The patch this binder covers is mixed in character: a target helix with acidic and greasy side chains, the loop that follows it, and a nearby strand that leads into a second, more basic loop. The target is a bacterial acetyltransferase of the GNAT family, enzymes that typically move an acetyl group from acetyl-CoA onto an acceptor. The binder is a 64-residue minibinder that meets this surface mainly with two helices.

Target sequence: MIRKAVLDDIDLIEDTYNEHFKYEIEHEAYTVFKKGVYPTRADAERAINLKTMFVYEENRSIGGSIIIDKVQPTEYADIPWKGNFSKDEVMVIHLLMVRPSMSGKGIATLLIGYAVELAKTYNCKTLRLDTGSQNIPAVSLYKKNGFEIVASAPKKVGDVIAHKNHLYLERVL

Starting binder sequence: GGIITMKTIQKEMREFAKKHEPKEKLAEYKKIEDLYYKVKLDAFNDDPNQKDMKKLLRLIKEFQ

On the target, the first helix contributes Glu24, Ile25, Glu26 and His27, and the following loop runs from Glu28 to Lys35. Ile161 to His163 form the strand, with Lys164 and Asn165 just beyond, and Gln134 sits in another loop. In the starting design, binder Gln10, Met13 and Arg14 on helix 1 meet the acidic helix. On helix 2, binder Tyr36, Tyr37, Lys40, Leu41, Phe44 and Asn45 cover Ile25, the loop and the strand. Binder Asp46, just past helix 2, hydrogen-bonds target Asn165.

Structures and binding changes alike are a computational model's predictions, not experimental observations. Each mutant is compared with the reference, the best design so far.

## Mutant 1: Lys18 to His

This substitution, on binder helix 1, is predicted to impair binding, and the reference stays as it was. Lys18 has no lasting contact with the target, whereas His18 rests against target Glu26. Elsewhere, binder Lys40 loses its hydrogen bond to the backbone of target Phe33. Histidine usually carries less positive charge than lysine, which may suit this acidic neighborhood less well.

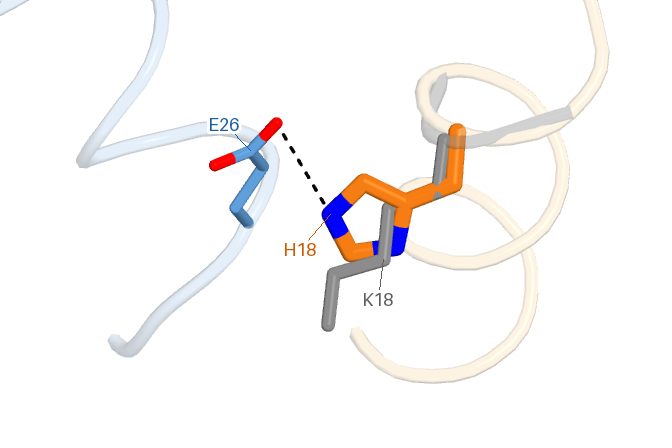
Close-up of Lys18 to His, with the old side chain gray, the new one orange and target Glu26 blue. Here and below, any dashes link polar atoms that lie close in one sampled model; only those that persist from model to model count as bonds in the text.

## Mutant 2: Gln10 to Gly, Lys18 to Asp, Asp46 to His

Two of these substitutions fall on helix 1 and the third lies in the loop after helix 2. Together they are computed to be strongly unfavorable, so the reference is kept. The model finds no reliable placement for this binder, leaving no new contacts to read. What is at stake is clearer: the Gln10 side chain hydrogen-bonds the backbone of target Glu24, Ile25 and His27, and glycine has no side chain to do so. That loss may contribute, but the substitutions cannot be separated.

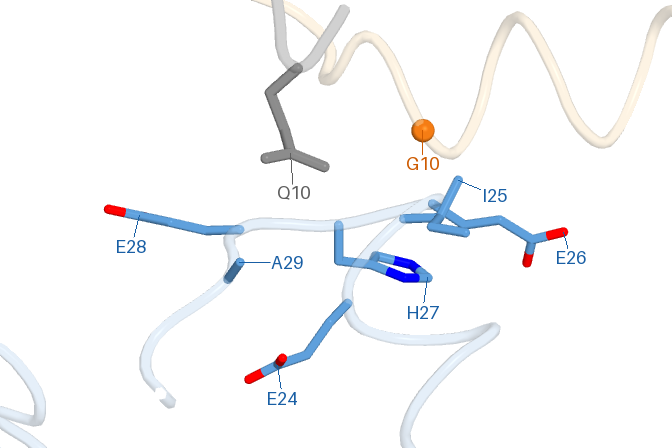
Close-up of Gln10 to Gly, laid onto the earlier design's pose, near target Glu24, Ile25, Glu26 and His27.

## Mutant 3: Met13 to Trp, Ala17 to Leu

Both substitutions enlarge side chains on helix 1, and the pair is strongly disfavored by the calculation. The reference does not change. In it, Met13 lies against target Ile25 and Ala17 makes only marginal contact with the same residue. The mutant has no dependable predicted placement. Added bulk near Ile25 may be hard to accommodate, though the result does not say which substitution matters more.

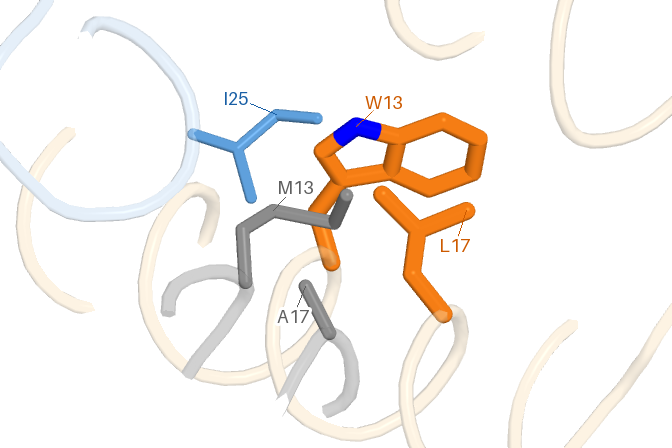
Close-up of Met13 to Trp and Ala17 to Leu near target Ile25.

## Mutant 4: Asp46 to Thr

In the loop after helix 2, this single substitution is predicted to improve binding, and the mutant becomes the new reference. Asp46 hydrogen-bonds target Asn165; Thr46 keeps only a glancing contact with it. A lost hydrogen bond does not account for a gain, so the listed contacts leave this result unexplained. They do suggest that the original bond was not essential to the prediction.

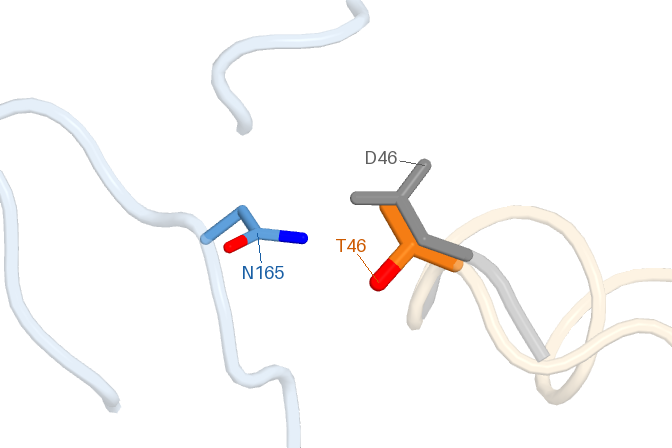
Close-up of Asp46 to Thr near target Asn165.

## Mutant 5: Pro22 to Ser, Tyr36 to Trp, Asp47 to Glu

Here a loop substitution between the helices, one on helix 2 and one in the loop beyond it are made together. Computed binding goes up, and all three are carried forward. Tyr36 touches target Ile25 and hydrogen-bonds the backbone of Glu24; Trp36 gives up that bond but lies against both residues. Neither position 22 nor position 47 has a steady target contact before or after.

Elsewhere, binder Lys18 now meets target Glu26 and binder Glu21 pairs with target Lys22, while Leu41 loses Ile161 and Asn45 loses a hydrogen bond to the Ala162 backbone. Tryptophan's larger aromatic surface may help beside Ile25, but its share of the gain is not isolated.

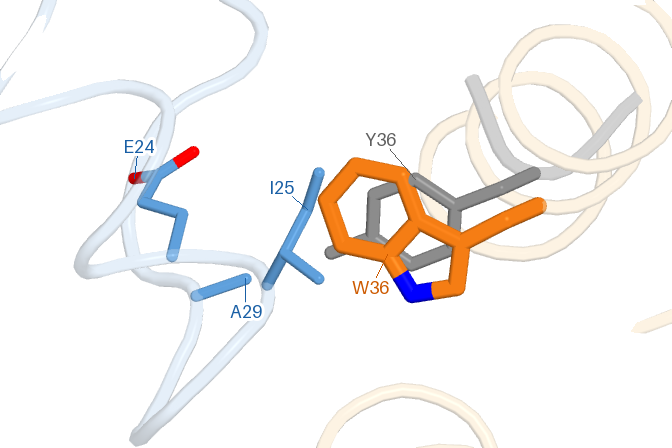
Close-up of Tyr36 to Trp near target Glu24, Ile25 and Ala29.

## Mutant 6: Arg14 to Gly, Glu21 to Arg, Tyr37 to Phe

These substitutions touch helix 1, the loop between the helices and helix 2. The combination is predicted to be highly deleterious, and the reference remains in place. There, Arg14 lies against target Glu26, Glu21 forms a salt bridge with target Lys22, and Tyr37 contacts Val32 and Lys34 while hydrogen-bonding the Val32 backbone. No trustworthy placement emerges for the mutant. Replacing Glu21 with arginine sets like charges near each other at Lys22, one plausible cost among several that cannot be ranked.

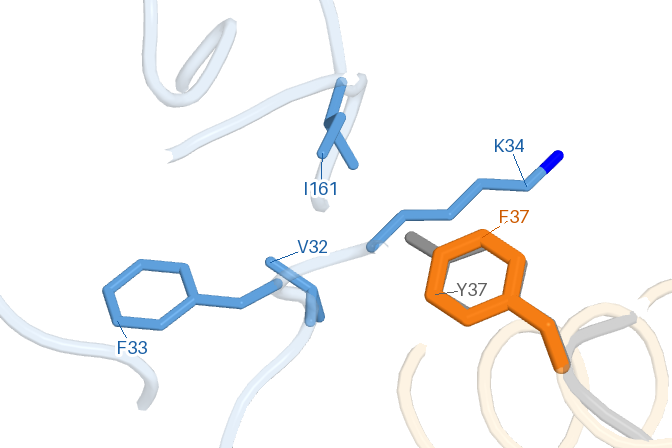
Close-up of Tyr37 to Phe, laid onto the earlier design's pose, near target Val32, Phe33, Lys34 and Ile161.

## Mutant 7: Lys25 to Asn, Ala43 to Ile

One substitution is in the loop between the helices, the other on helix 2. The pair is computed to be favorable and both are carried forward. Neither position has a steady target contact in either design. The differences appear elsewhere: binder Gln10 adds a hydrogen bond to the Ala29 backbone, Leu41 again meets Ile161, and Asn45 again hydrogen-bonds the Ala162 backbone. Any benefit is therefore probably indirect, and the contacts do not show how it arises.

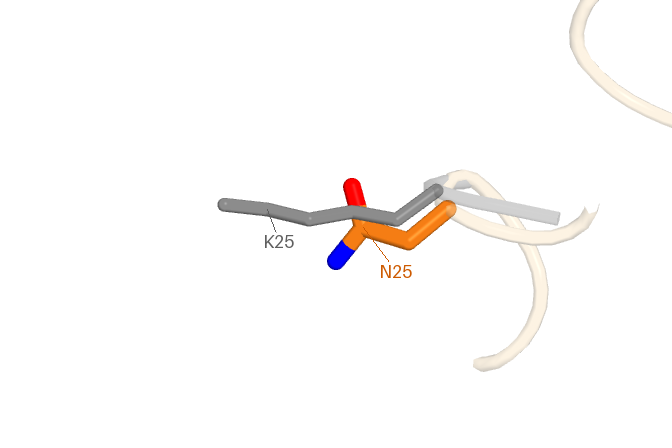
Close-up of Lys25 to Asn, with no target residue close enough to be drawn.

## Mutant 8: Gln10 to Glu, Ala17 to Leu, Phe44 to Val

With two substitutions on helix 1 and one on helix 2, computed binding goes down sharply. The reference is retained. Glu10 loses the hydrogen bonds that Gln10 makes to the backbone of target Glu24, Ile25 and Ala29, along with its contact with His27. Leu17 fits more fully against Ile25 and Glu26, but Val44 keeps only Gln134 and His163 of its predecessor's surroundings.

The binder also shifts on the target, and its Met13, Arg14 and Lys18 lose their contacts. A negative charge at position 10 is likely unwelcome near target Glu24 and Glu26, yet the individual effects stay tangled.

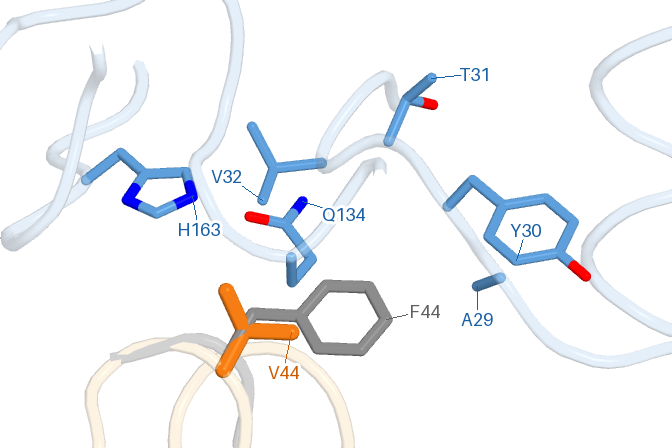
Close-up of Phe44 to Val near target Ala29, Tyr30, Thr31, Val32, Gln134 and His163.

## Mutant 9: Phe44 to Val

Made alone on helix 2, this substitution is predicted to impair binding severely, so the reference stands. Phe44 touches target Ala29, Tyr30, Thr31, Val32 and Gln134, and its backbone hydrogen-bonds His163. Val44 retains Thr31, Val32 and Gln134 but loses the rest. Binder Gln10, Glu21 and Asn45 also each lose a contact. The smaller, non-aromatic side chain probably fills this site less well.

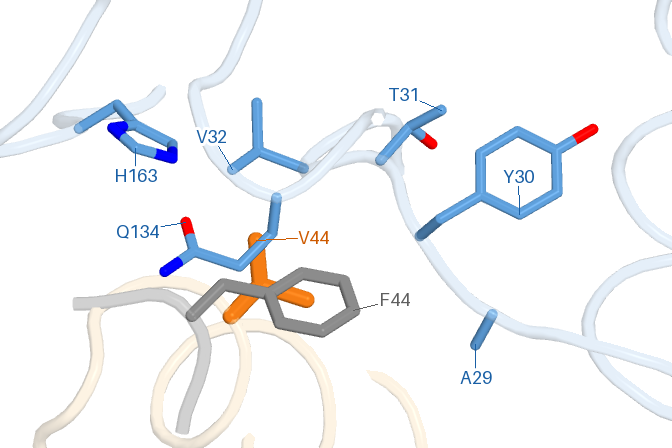
Close-up of Phe44 to Val, made alone, near target Ala29, Tyr30, Thr31, Val32, Gln134 and His163.

## Mutant 10: Tyr37 to Leu

This helix 2 substitution is computed to be strongly unfavorable, and the reference is unchanged. Tyr37 lies along target Lys34 and Lys35, while Leu37 reaches only Lys34. Its neighbor, binder Trp36, also loses target Ile25 and Ala29. Leucine lacks both the aromatic ring and the hydroxyl of tyrosine, which may make it a poorer partner for the lysines.

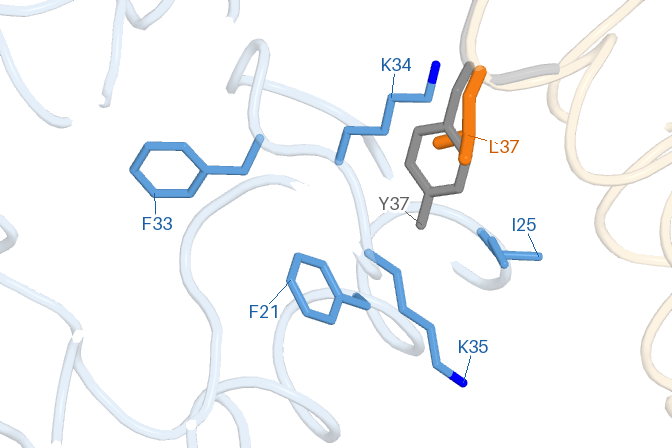
Close-up of Tyr37 to Leu near target Phe21, Ile25, Phe33, Lys34 and Lys35.

## Mutant 11: Ala17 to Gln

On helix 1, this lone substitution is heavily disfavored by the calculation; the reference holds. Gln17 makes firmer contact with target Ile25 than Ala17 does, but its neighbors pay. Binder Gln10 loses its hydrogen bonds to the backbone of Ile25 and Ala29, and binder Lys18 loses Glu26. A larger side chain here may disturb the better contacts around it.

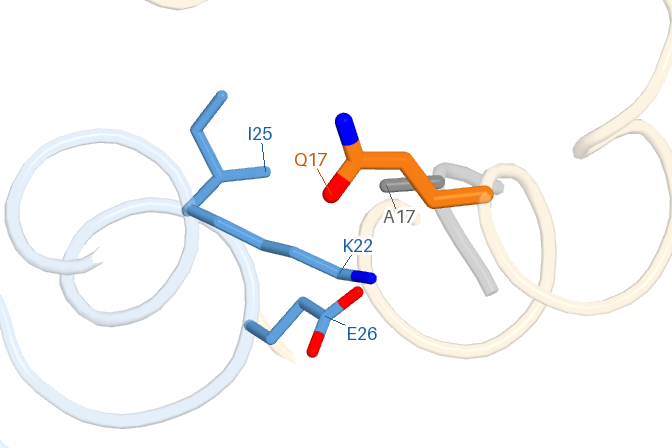
Close-up of Ala17 to Gln near target Lys22, Ile25 and Glu26.

## Mutant 12: Trp36 to Phe, Leu41 to Tyr

Both substitutions exchange one greasy helix 2 side chain for another of different size. Together they are predicted to be deleterious, and neither is kept. Phe36 still meets target Ile25 but not Ala29. Tyr41 keeps Ile161, trades Val32 for Ala162 and hydrogen-bonds the Ala162 backbone, a bond that binder Asn45 loses along with its contact with Lys164. The new tyrosine may be competing with Asn45, though Trp36's smaller replacement could matter as well.

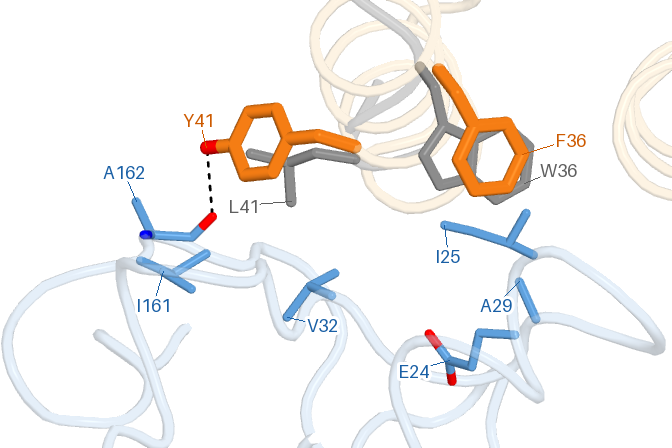
Close-up of Trp36 to Phe and Leu41 to Tyr near target Ile25, Ala29, Val32, Ile161 and Ala162.

## Mutant 13: Arg14 to Lys

This helix 1 substitution is predicted to be neutral, and the reference is kept. Arg14 touches target Glu26 and hydrogen-bonds the backbone of Glu26 and His27. Lys14 loses those bonds but stays against Glu26. Preserving the positive charge beside an acidic residue may be enough to balance the loss.

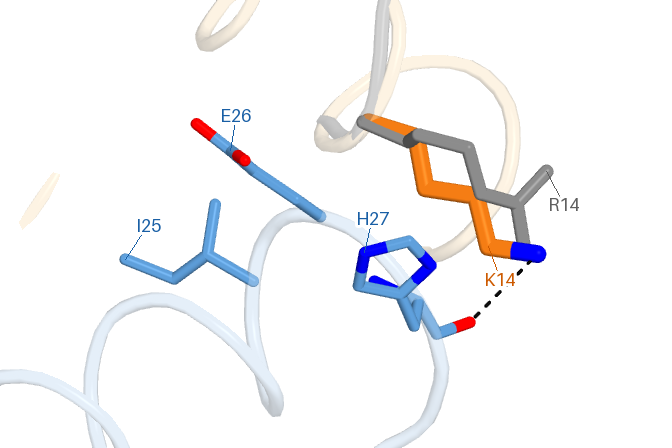
Close-up of Arg14 to Lys near target Ile25, Glu26 and His27.

## Mutant 14: Glu33 to Pro, Phe44 to Ile

Both positions lie on helix 2, and computed binding falls steeply when they change together. The reference carries on. Pro33 cannot replace the salt bridge between Glu33 and target Lys35. Ile44 keeps Tyr30, Thr31 and Gln134 but loses Ala29, Val32 and the backbone hydrogen bond to His163. Isoleucine, like valine, lacks the aromatic ring of phenylalanine, which may explain part of the drop; the proline's share is unknown.

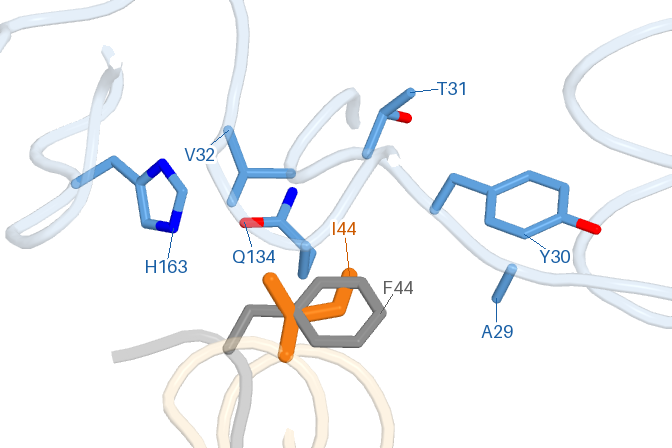
Close-up of Phe44 to Ile near target Ala29, Tyr30, Thr31, Val32, Gln134 and His163.

## Mutant 15: Ala27 to Pro, Gln64 to Lys

One substitution is on helix 2 and the other at the binder's last residue. The calculation sees essentially no change, and the reference stays. Neither position has a steady target contact before or after, which fits the neutral prediction.

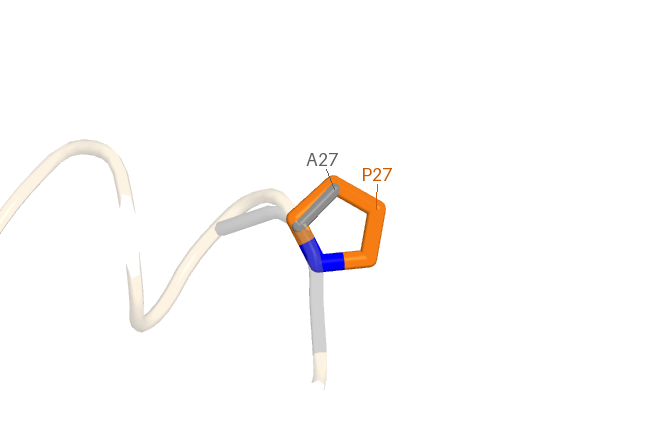
Close-up of Ala27 to Pro, with no target residue close enough to be drawn.

## Mutant 16: Ala17 to Ser, Phe44 to Val

This pair joins a small polar side chain on helix 1 to the valine already seen on helix 2. It is computed to be unfavorable, so the reference is not replaced. Ser17 gains a hydrogen bond to target Glu26. Val44 keeps Tyr30, Thr31, Val32 and Gln134 but loses Ala29 and the backbone bond to His163, while binder Gln10 and Asn45 lose contacts too. The predicted loss is smaller than for Phe44 to Val alone, so serine may offset some of the damage.

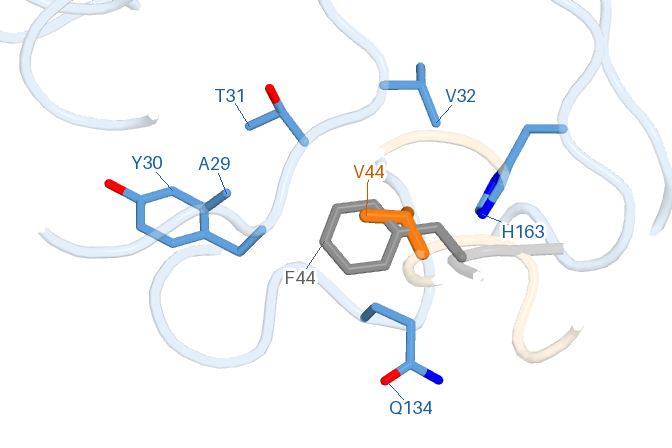
Close-up of Phe44 to Val, made with Ala17 to Ser, near target Ala29, Tyr30, Thr31, Val32, Gln134 and His163.

## The best design

The overall best is mutant 7, which is predicted to bind far better than the starting design. It carries Ser22, Asn25, Trp36, Ile43, Thr46 and Glu47.

Final binder sequence: GGIITMKTIQKEMREFAKKHESKENLAEYKKIEDLWYKVKLDIFNTEPNQKDMKKLLRLIKEFQ

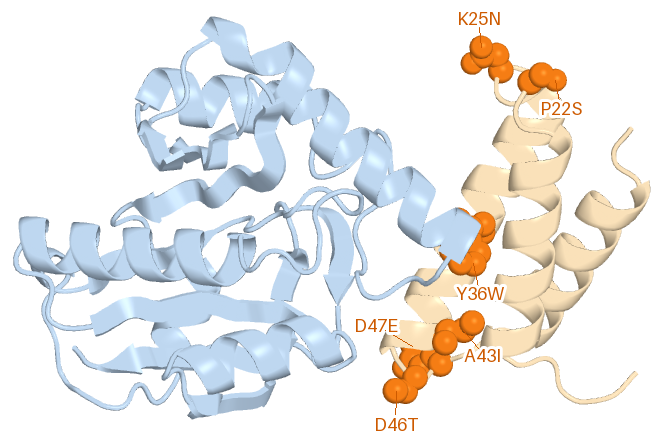
The whole final complex, with the target pale blue, the binder pale orange and the side chains that differ from the start shown as orange spheres.

## What this target wants from a binder

The predictions most clearly favor phenylalanine at binder position 44, against target Ala29 to Val32 and Gln134. Valine alone is costly there, and no mutant with valine or isoleucine does well. Position 37 favors tyrosine beside Lys34 and Lys35: leucine alone is strongly disfavored, while phenylalanine was tried only in a failed combination. Tryptophan at 36 suits Ile25 and Ala29, but its support comes from combined substitutions. So does the case for leucine at 41, facing Val32 and Ile161.

Facing the acidic helix, position 14 wants a positive charge, and arginine and lysine serve equally well. Lysine is preferred over histidine at 18. Position 10 appears to want glutamine, whose side chain hydrogen-bonds the target backbone, though it was never changed alone. Position 17 should stay small: glutamine is harmful by itself, and serine remains open.

Acidic side chains suit the basic spots, with Glu21 near Lys22, Glu33 near Lys35 and Glu47 near Lys164, but no single substitution tests them. Position 46 does not need its aspartate, since threonine is predicted to be better. What to avoid is shrinking the aromatic contact at 44, adding bulk at 17, or placing negative charge beside Glu24 and Glu26. Positions away from the target can still matter, as mutant 7 suggests, but the contacts give no rule for choosing them.